Engineer: Which surface of the target does the binder cover?

Analyst: It covers several strands and neighbouring loops, a surface mixing aromatic and charged side chains, on ubiquitin carboxyl-terminal hydrolase 12-like from Pentapetalae, possibly a single domain of it. All structures and outcomes here are computed predictions, assessed at the interface rather than measured.

Engineer: The target sequence is: NRKIQVHPKGKGRGTGSHLSLYLALAEPSSLSQGSQIYAEFTLRILDQINANNYFGKANYWFSGSHTFCGWPRFISIGYFSLPGAGFLVKDTCVIEAEVTVHGATTNNIML

The starting nanobody, numbered sequentially along its chain, is: QVQLQESGGGSVQAGGSLTLSCAASGYTFSLHSMGWFRQAPGKENEGVAAINNFGSITTYADSVKGRFTISRDNAKDTVYLRMNSLKPEDTAIYYCASGNSPDPYDTEYDYWGQGTQVTVSS

Co-folded model of the target and the binder:
Amino acid sequence: NRKIQVHPKGKGRGTGSHLSLYLALAEPSSLSQGSQIYAEFTLRILDQINANNYFGKANYWFSGSHTFCGWPRFISIGYFSLPGAGFLVKDTCVIEAEVTVHGATTNNIML
Amino acid sequence: QVQLQESGGGSVQAGGSLTLSCAASGYTFSLHSMGWFRQAPGKENEGVAAINNFGSITTYADSVKGRFTISRDNAKDTVYLRMNSLKPEDTAIYYCASGNSPDPYDTEYDYWGQGTQVTVSS
């Protein structure tokens, strides 16, 4: 029910300097209006050589109006693409998300 | 709009202590790394300490390691700098700054405070 959004050349404040990485609701329109999901998530780029993975971790309230969360400056392009750093090997990188939902709320809609 | 407001500066004798605070508003503080910077008269701005958004990773300039401690309270949208064993060379305007990276070593900071003066006399 989640997807990873990757911008290898950056988004927003990271454009041109960083890889941007976000966790997003896969189908935000499928949430009931006013529903919120509180989740802890980790976004991780695997070090395919030395297993020193690079990651960011946060808690966030996801909703129909707040459908993604992450970092426009997740990792600099220079470091991500550095030969021998392990993140990009033979033009392949591995990105993982770990998500724990802590709770959800639902509001009723008055007619 | 984003606002960062430093407080806690002042004058102390060498060997003394101060704790700086930086209150943040207008954005989701808990998603942002934070840093403290300082600028002494006639010198370039230098990084002093930084902390990631989760509070689990900190970095320090060599000149302050063992004397300064950065911390944050995400429930209060506040970052702190506890400064112990102060020296005259720590005299500077101290600024807090907010970044948008999970790595506190990333030097790209989007928002800056107005600064607070710290003066350490011999």
């Amino acid at each position: 029910n989640r997807k990873i959004q990757v911008h290898p050349k950056g988004k927003g404040r990271g454009t041109g300097s960083h890889l941007s990485l976000y966790l997003a609701l896969a189908e935000p329109s499928s949430l009931s209006q006013g529903s919120q999901i509180y989740a802890e998530f980790t976004l991780r780029i695997l070090d395919q050589i030395n297993a020193n993975n690079y990651f960011g971790k946060a808690n966030y309230w996801f909703s129909g109006s707040h459908t993604f969360c992450g970092w426009p400056r997740f990792i600099s392009i220079g470091y991500f693409s550095l030969p021998g750093a392990g993140f990009l090997v033979k033009d392949t990188c591995v990105i993982e998300a770990e998500v724990t939902v802590h709770g959800a709320t639902t509001n009723n809609i008055m007619l | 709009q984003v606002q960062l407001q430093e407080s806690g500066g002042g004058s102390v004798q060498a060997g003394g202590s101060l704790t700086l605070s930086c209150a943040a508003s207008g954005y989701t503080f808990s998603l942002h790394s934070m840093g403290w910077f300082r600028q002494a008269p006639g010198k370039e701005n230098e990084g002093v300490a930084a902390i990631n958004n989760f509070g689990s990773i900190t970095t320090y300039a060599d000149s302050v390691k063992g004397r300064f401690t950065i911390s944050r309270d995400n429930a209060k949208d506040t970052v702190y700098l506890r400064m112990n064993s102060l020296k005259p060379e720590d005299t500077a305007i101290y600024y807090c700054a907010s970044g948008n990276s999970p790595d506190p070593y990333d030097t790209e900071y989007d928002y800056w405070g107005q600064g607070t003066q710290v003066t350490v006399s011999s």

What does P102I do in the binder's CDR3?

Analyst: It scores far below the starting design, our current lead. Proline lies against the target's Y54, G56, W71 and F74, whereas the isoleucine mutant has no reliable placement. Proline's rigid ring probably shapes the loop for this aromatic patch.

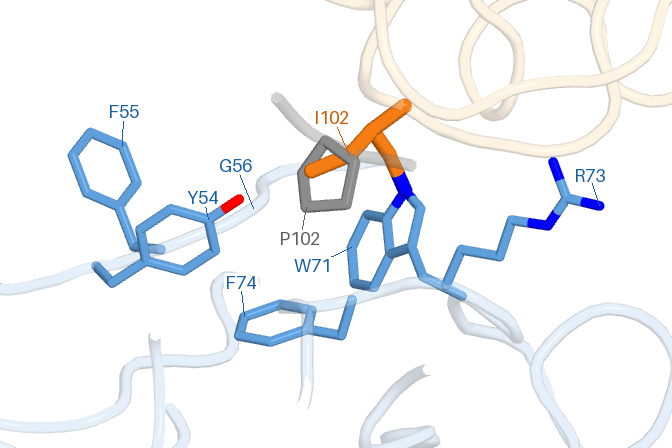
P102I near target Y54, G56, W71 and F74, with the old side chain gray, the new one orange and target residues blue. Dashes in these pictures mark polar contacts in a single prediction; the discussion ignores those that don't recur across predictions.

Engineer: And S101P, next door?

Analyst: The modelled interface deteriorates sharply. Serine touches target R73 and hydrogen-bonds to its backbone. Proline lacks the hydroxyl and restricts the loop, either of which may explain why the mutant cannot be positioned with confidence.

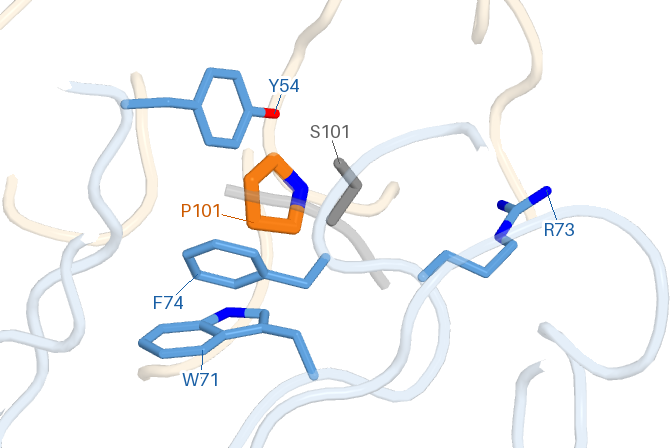
S101P beside target W71, R73 and F74.

Engineer: What about D110Q, later in CDR3?

Analyst: That is far inferior by the score. Aspartate rests against target R13 and forms salt bridges with R13 and R73. Neutral glutamine cannot supply that charge pairing, and the binder's placement becomes uncertain.

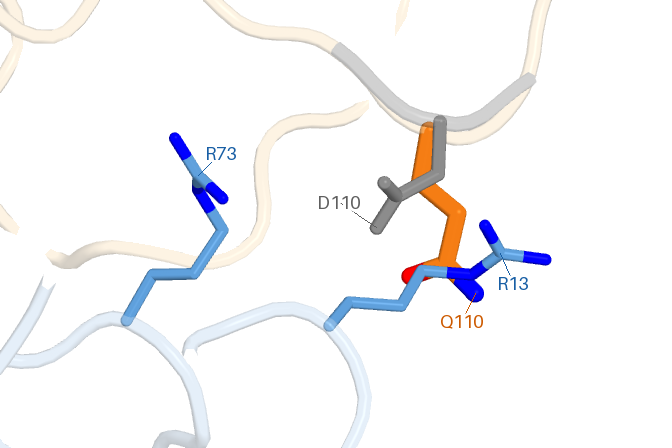
D110Q with target R13 and R73.

Engineer: How does E108D fare?

Analyst: It scores level with the current lead, so E108 stays. Both acids touch target R73, and the aspartate mutant adds a backbone hydrogen bond to it without apparent benefit.

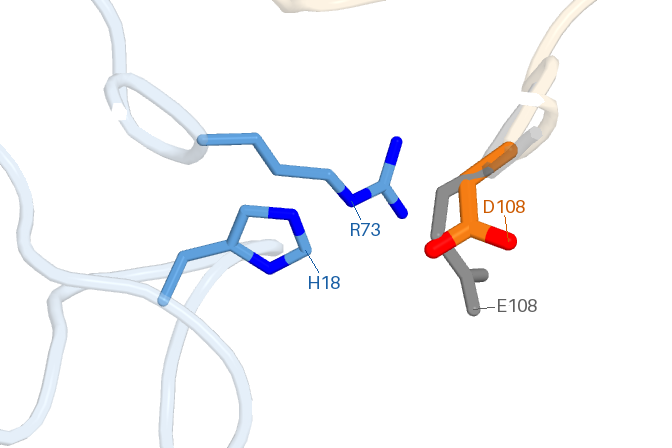
E108D near target H18 and R73.

Engineer: What happens with D110S?

Analyst: It scores far below the current lead, with no dependable binding geometry. Serine is small and polar, but it too lacks the charge that pairs with target R13 and R73.

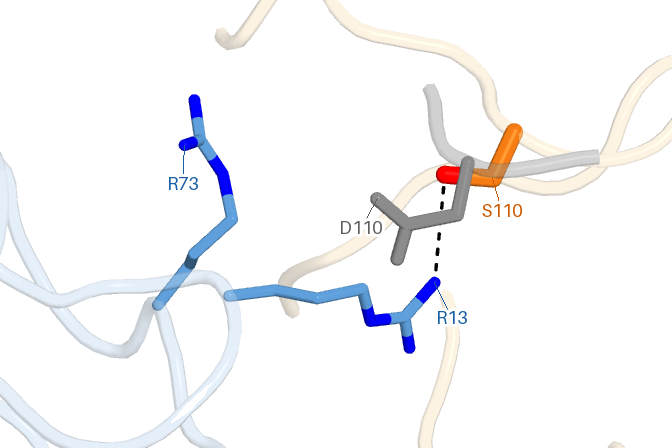
D110S with target R13 and R73.

Engineer: And D110E?

Analyst: The modelled interface deteriorates, though less than with glutamine or serine. Glutamate keeps the charge, yet its arrangement against the target's arginines remains unresolved. I infer that both charge and aspartate's shorter reach matter.

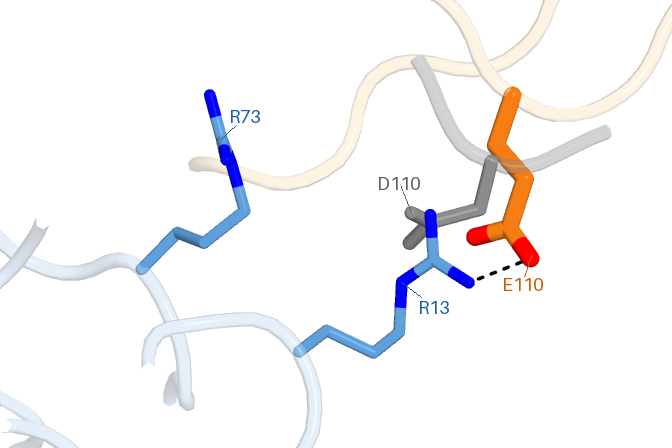
D110E with target R13 and R73.

Engineer: In CDR2, what does N53W do?

Analyst: By the score it is much inferior. Asparagine hydrogen-bonds to the backbone of target K57, while the tryptophan mutant yields no trustworthy complex. The large ring may crowd a spot suited to a small polar group.

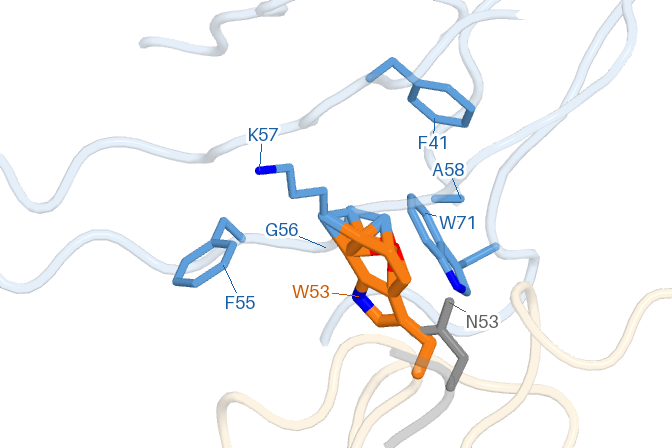
N53W near target G56, K57 and A58.

Engineer: What about L31A in CDR1?

Analyst: It falls far below the current lead in score. Leucine rests on target C69, and its backbone hydrogen-bonds to W71. Alanine could still offer that backbone, so the doubtful placement probably reflects lost hydrophobic bulk.

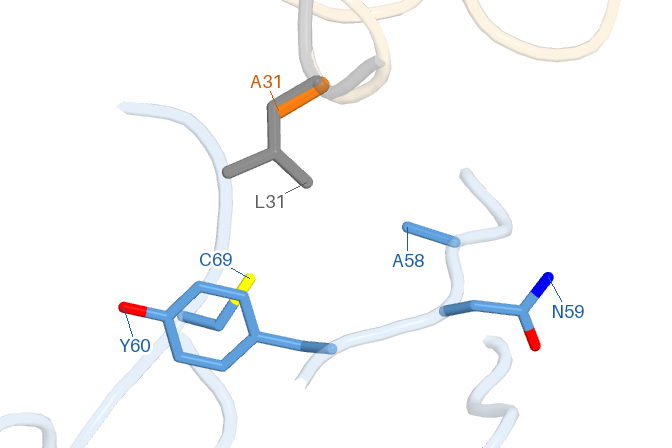
L31A laid onto the earlier design's pose, near target A58, Y60 and C69.

Engineer: How does P102L compare?

Analyst: The modelled interface deteriorates severely. Leucine finds no convincing fit where proline meets target Y54, G56, W71 and F74. As with isoleucine, hydrophobicity alone seems insufficient.

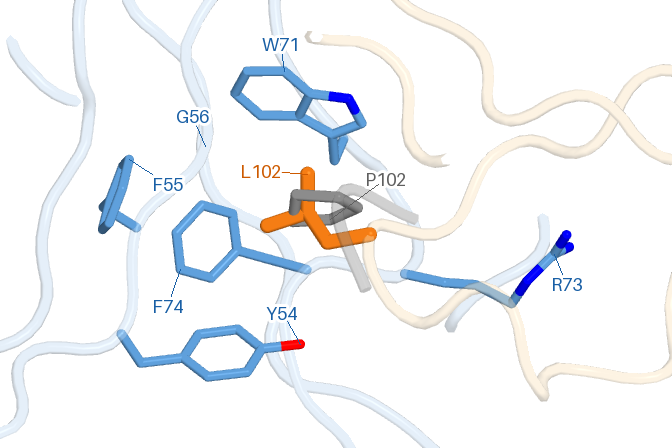
P102L near target Y54, G56, W71 and F74.

Engineer: And F54W in the binder's CDR2?

Analyst: It scores far above the starting design and becomes the current lead. Phenylalanine covers target K57 and A58; tryptophan keeps both and extends to E40 and N59. Its broader ring plausibly buries more of the strand surface, including the nonpolar stems of polar side chains.

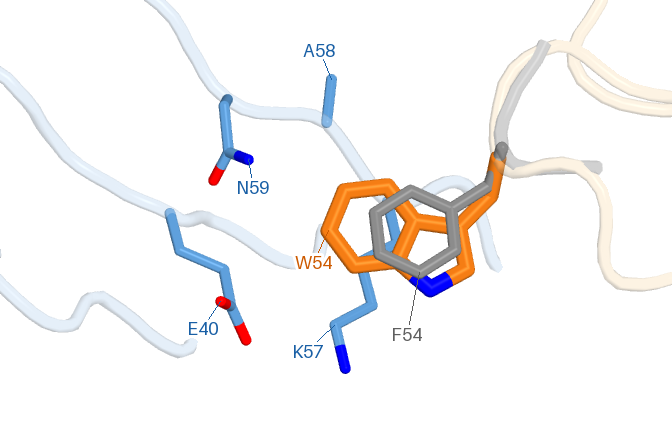
F54W with target E40, K57, A58 and N59.

Engineer: With that carried forward, what does D106V do in CDR3?

Analyst: It is superior by the score and joins the current lead. Aspartate's hydrogen bond to target H18 disappears, and valine makes no lasting contact. Elsewhere, binder L31 trades packing on target Y60 for W71, and binder D103 gains a hydrogen bond to target Y54. Binder N100 loses its backbone bond to target R73, and binder E108 loses contact with that arginine. The loops may settle more favorably, but the contacts give no clear explanation.

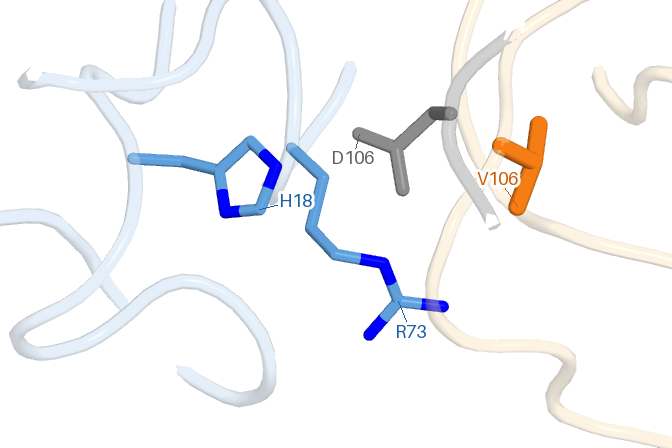
D106V near target H18 and R73.

Engineer: What about P102V?

Analyst: That mutant is far inferior by the score. Proline now touches target G56, W71 and F74. Valine keeps these and adds target Y54, but binder D103 loses its hydrogen bond to that tyrosine. Extra contact apparently cannot replace proline's hold on loop shape.

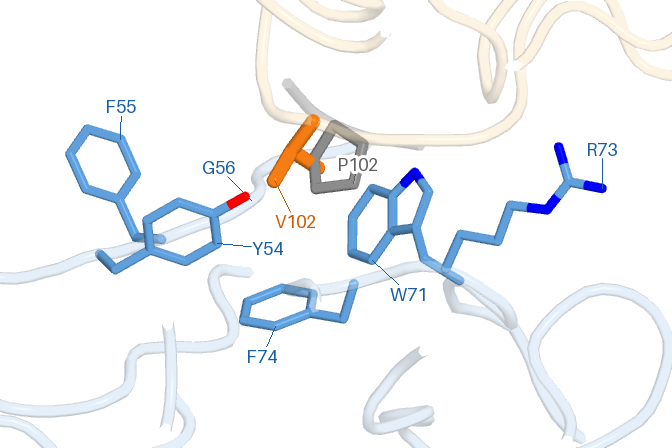
P102V near target Y54, G56, W71 and F74.

Engineer: How does N100W fare in CDR3?

Analyst: The modelled interface improves, and the change enters the current lead. Asparagine touches only target P72. Tryptophan lies against both W71 and P72 and hydrogen-bonds to the backbone of G70. It likely suits this spot by combining a broad ring with a hydrogen-bond donor.

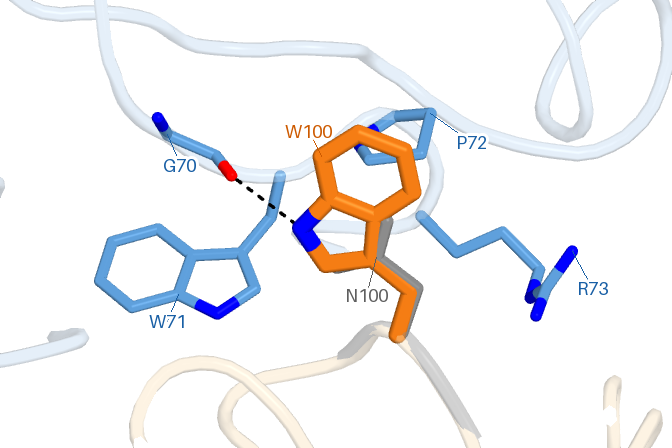
N100W with target G70, W71, P72 and R73.

Engineer: And T28I in CDR1?

Analyst: The score is essentially unchanged, so T28 stays. Either side chain merely grazes target Y60, suggesting a peripheral position. Binder E108 regains contact with target R73 to no evident advantage.

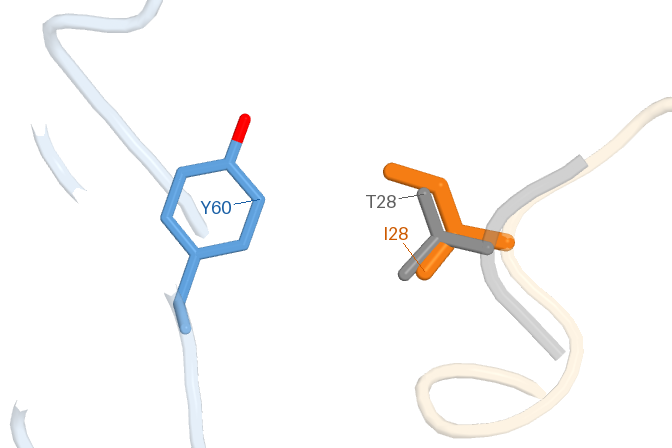
T28I beside target Y60.

Engineer: What does W54Q do in the binder?

Analyst: It scores far below the current lead. Glutamine retains target K57 but gives up E40, A58 and N59, and a new backbone bond between binder W100 and target R73 does not compensate. Together with F54W, this suggests that broad aromatic coverage matters here.

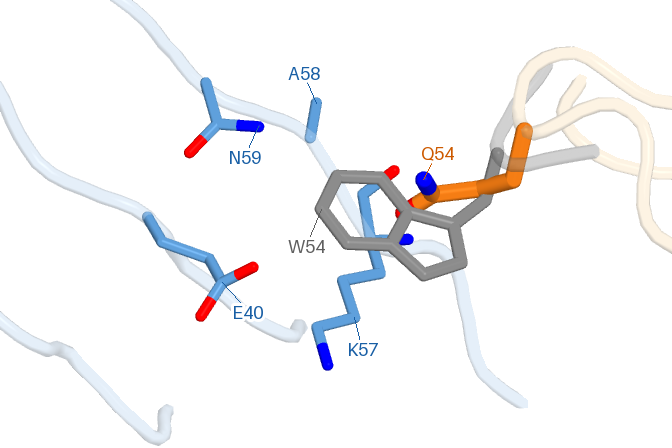
W54Q with target E40, K57, A58 and N59.

Engineer: What about D103L in CDR3?

Analyst: It is inferior by the score. Leucine still touches target Y54 but cannot make aspartate's hydrogen bond to it. That loss probably outweighs the new contacts with target R73, a backbone bond from binder W100 and packing from binder S101.

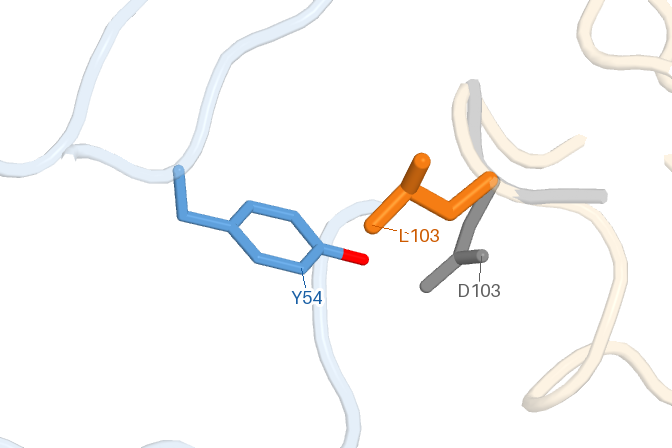
D103L beside target Y54.

Engineer: And P102W?

Analyst: The modelled interface deteriorates, though less than with the other replacements here. Tryptophan keeps proline's contacts, adds target Y54 and F55, and hydrogen-bonds to the backbone of F74. However, binder S101 loses its bond to the backbone of target R73. Wider coverage may only partly offset a disturbed loop.

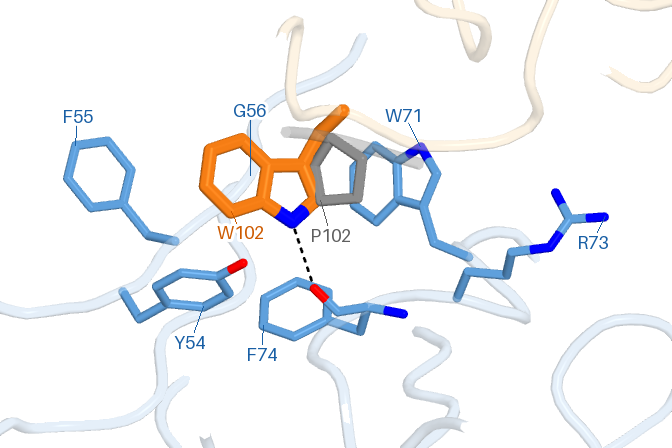
P102W near target Y54, F55, G56, W71 and F74.

Engineer: How does L31G compare?

Analyst: By the score it is greatly inferior. Glycine preserves the backbone hydrogen bond to target W71 but loses leucine's packing against C69 and W71. Like alanine, it suggests that the side chain matters.

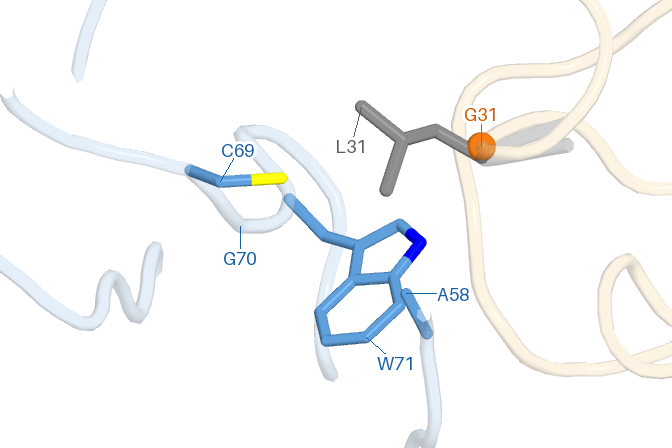
L31G near target C69, G70 and W71.

Engineer: Which design is best overall?

Analyst: F54W+D106V+N100W, which scores far above the start and has a confidently predicted interface. Its sequence is: QVQLQESGGGSVQAGGSLTLSCAASGYTFSLHSMGWFRQAPGKENEGVAAINNWGSITTYADSVKGRFTISRDNAKDTVYLRMNSLKPEDTAIYYCASGWSPDPYVTEYDYWGQGTQVTVSS

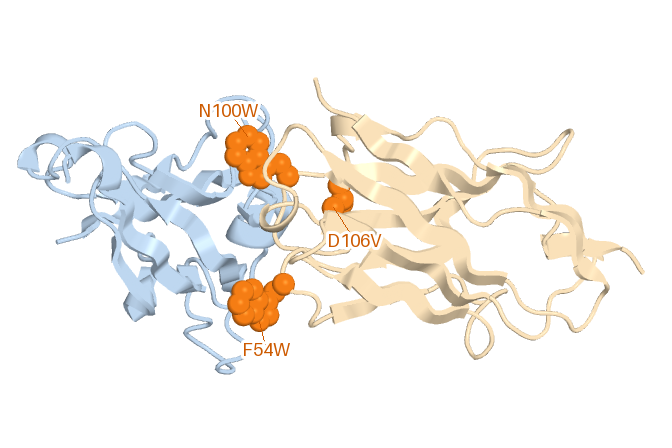
The whole final complex, with the target pale blue, the binder pale orange and the side chains that differ from the start as orange spheres.

Engineer: So what does this target want from a binder?

Analyst: The predictions favor tryptophan at binder position 54, across target E40 and K57 to N59, and at 100, against target G70 to P72. They favor leucine's bulk at 31 for target C69 and W71, and proline at 102 on the aromatic patch.

The preferred polar groups are short: binder N53 and S101 for the target's backbone, D103 for its Y54, and D110 for its R13 and R73. Valine is favored over aspartate at binder position 106, apparently indirectly, while 28 and 108 tolerate the changes tried.

In the binder, the predictions argue against shrinking 31 or 54, replacing P102, neutralizing or lengthening D110, and putting tryptophan at 53, proline at 101 or leucine at 103. Added contacts tend not to help when they cost a neighbour its hydrogen bond.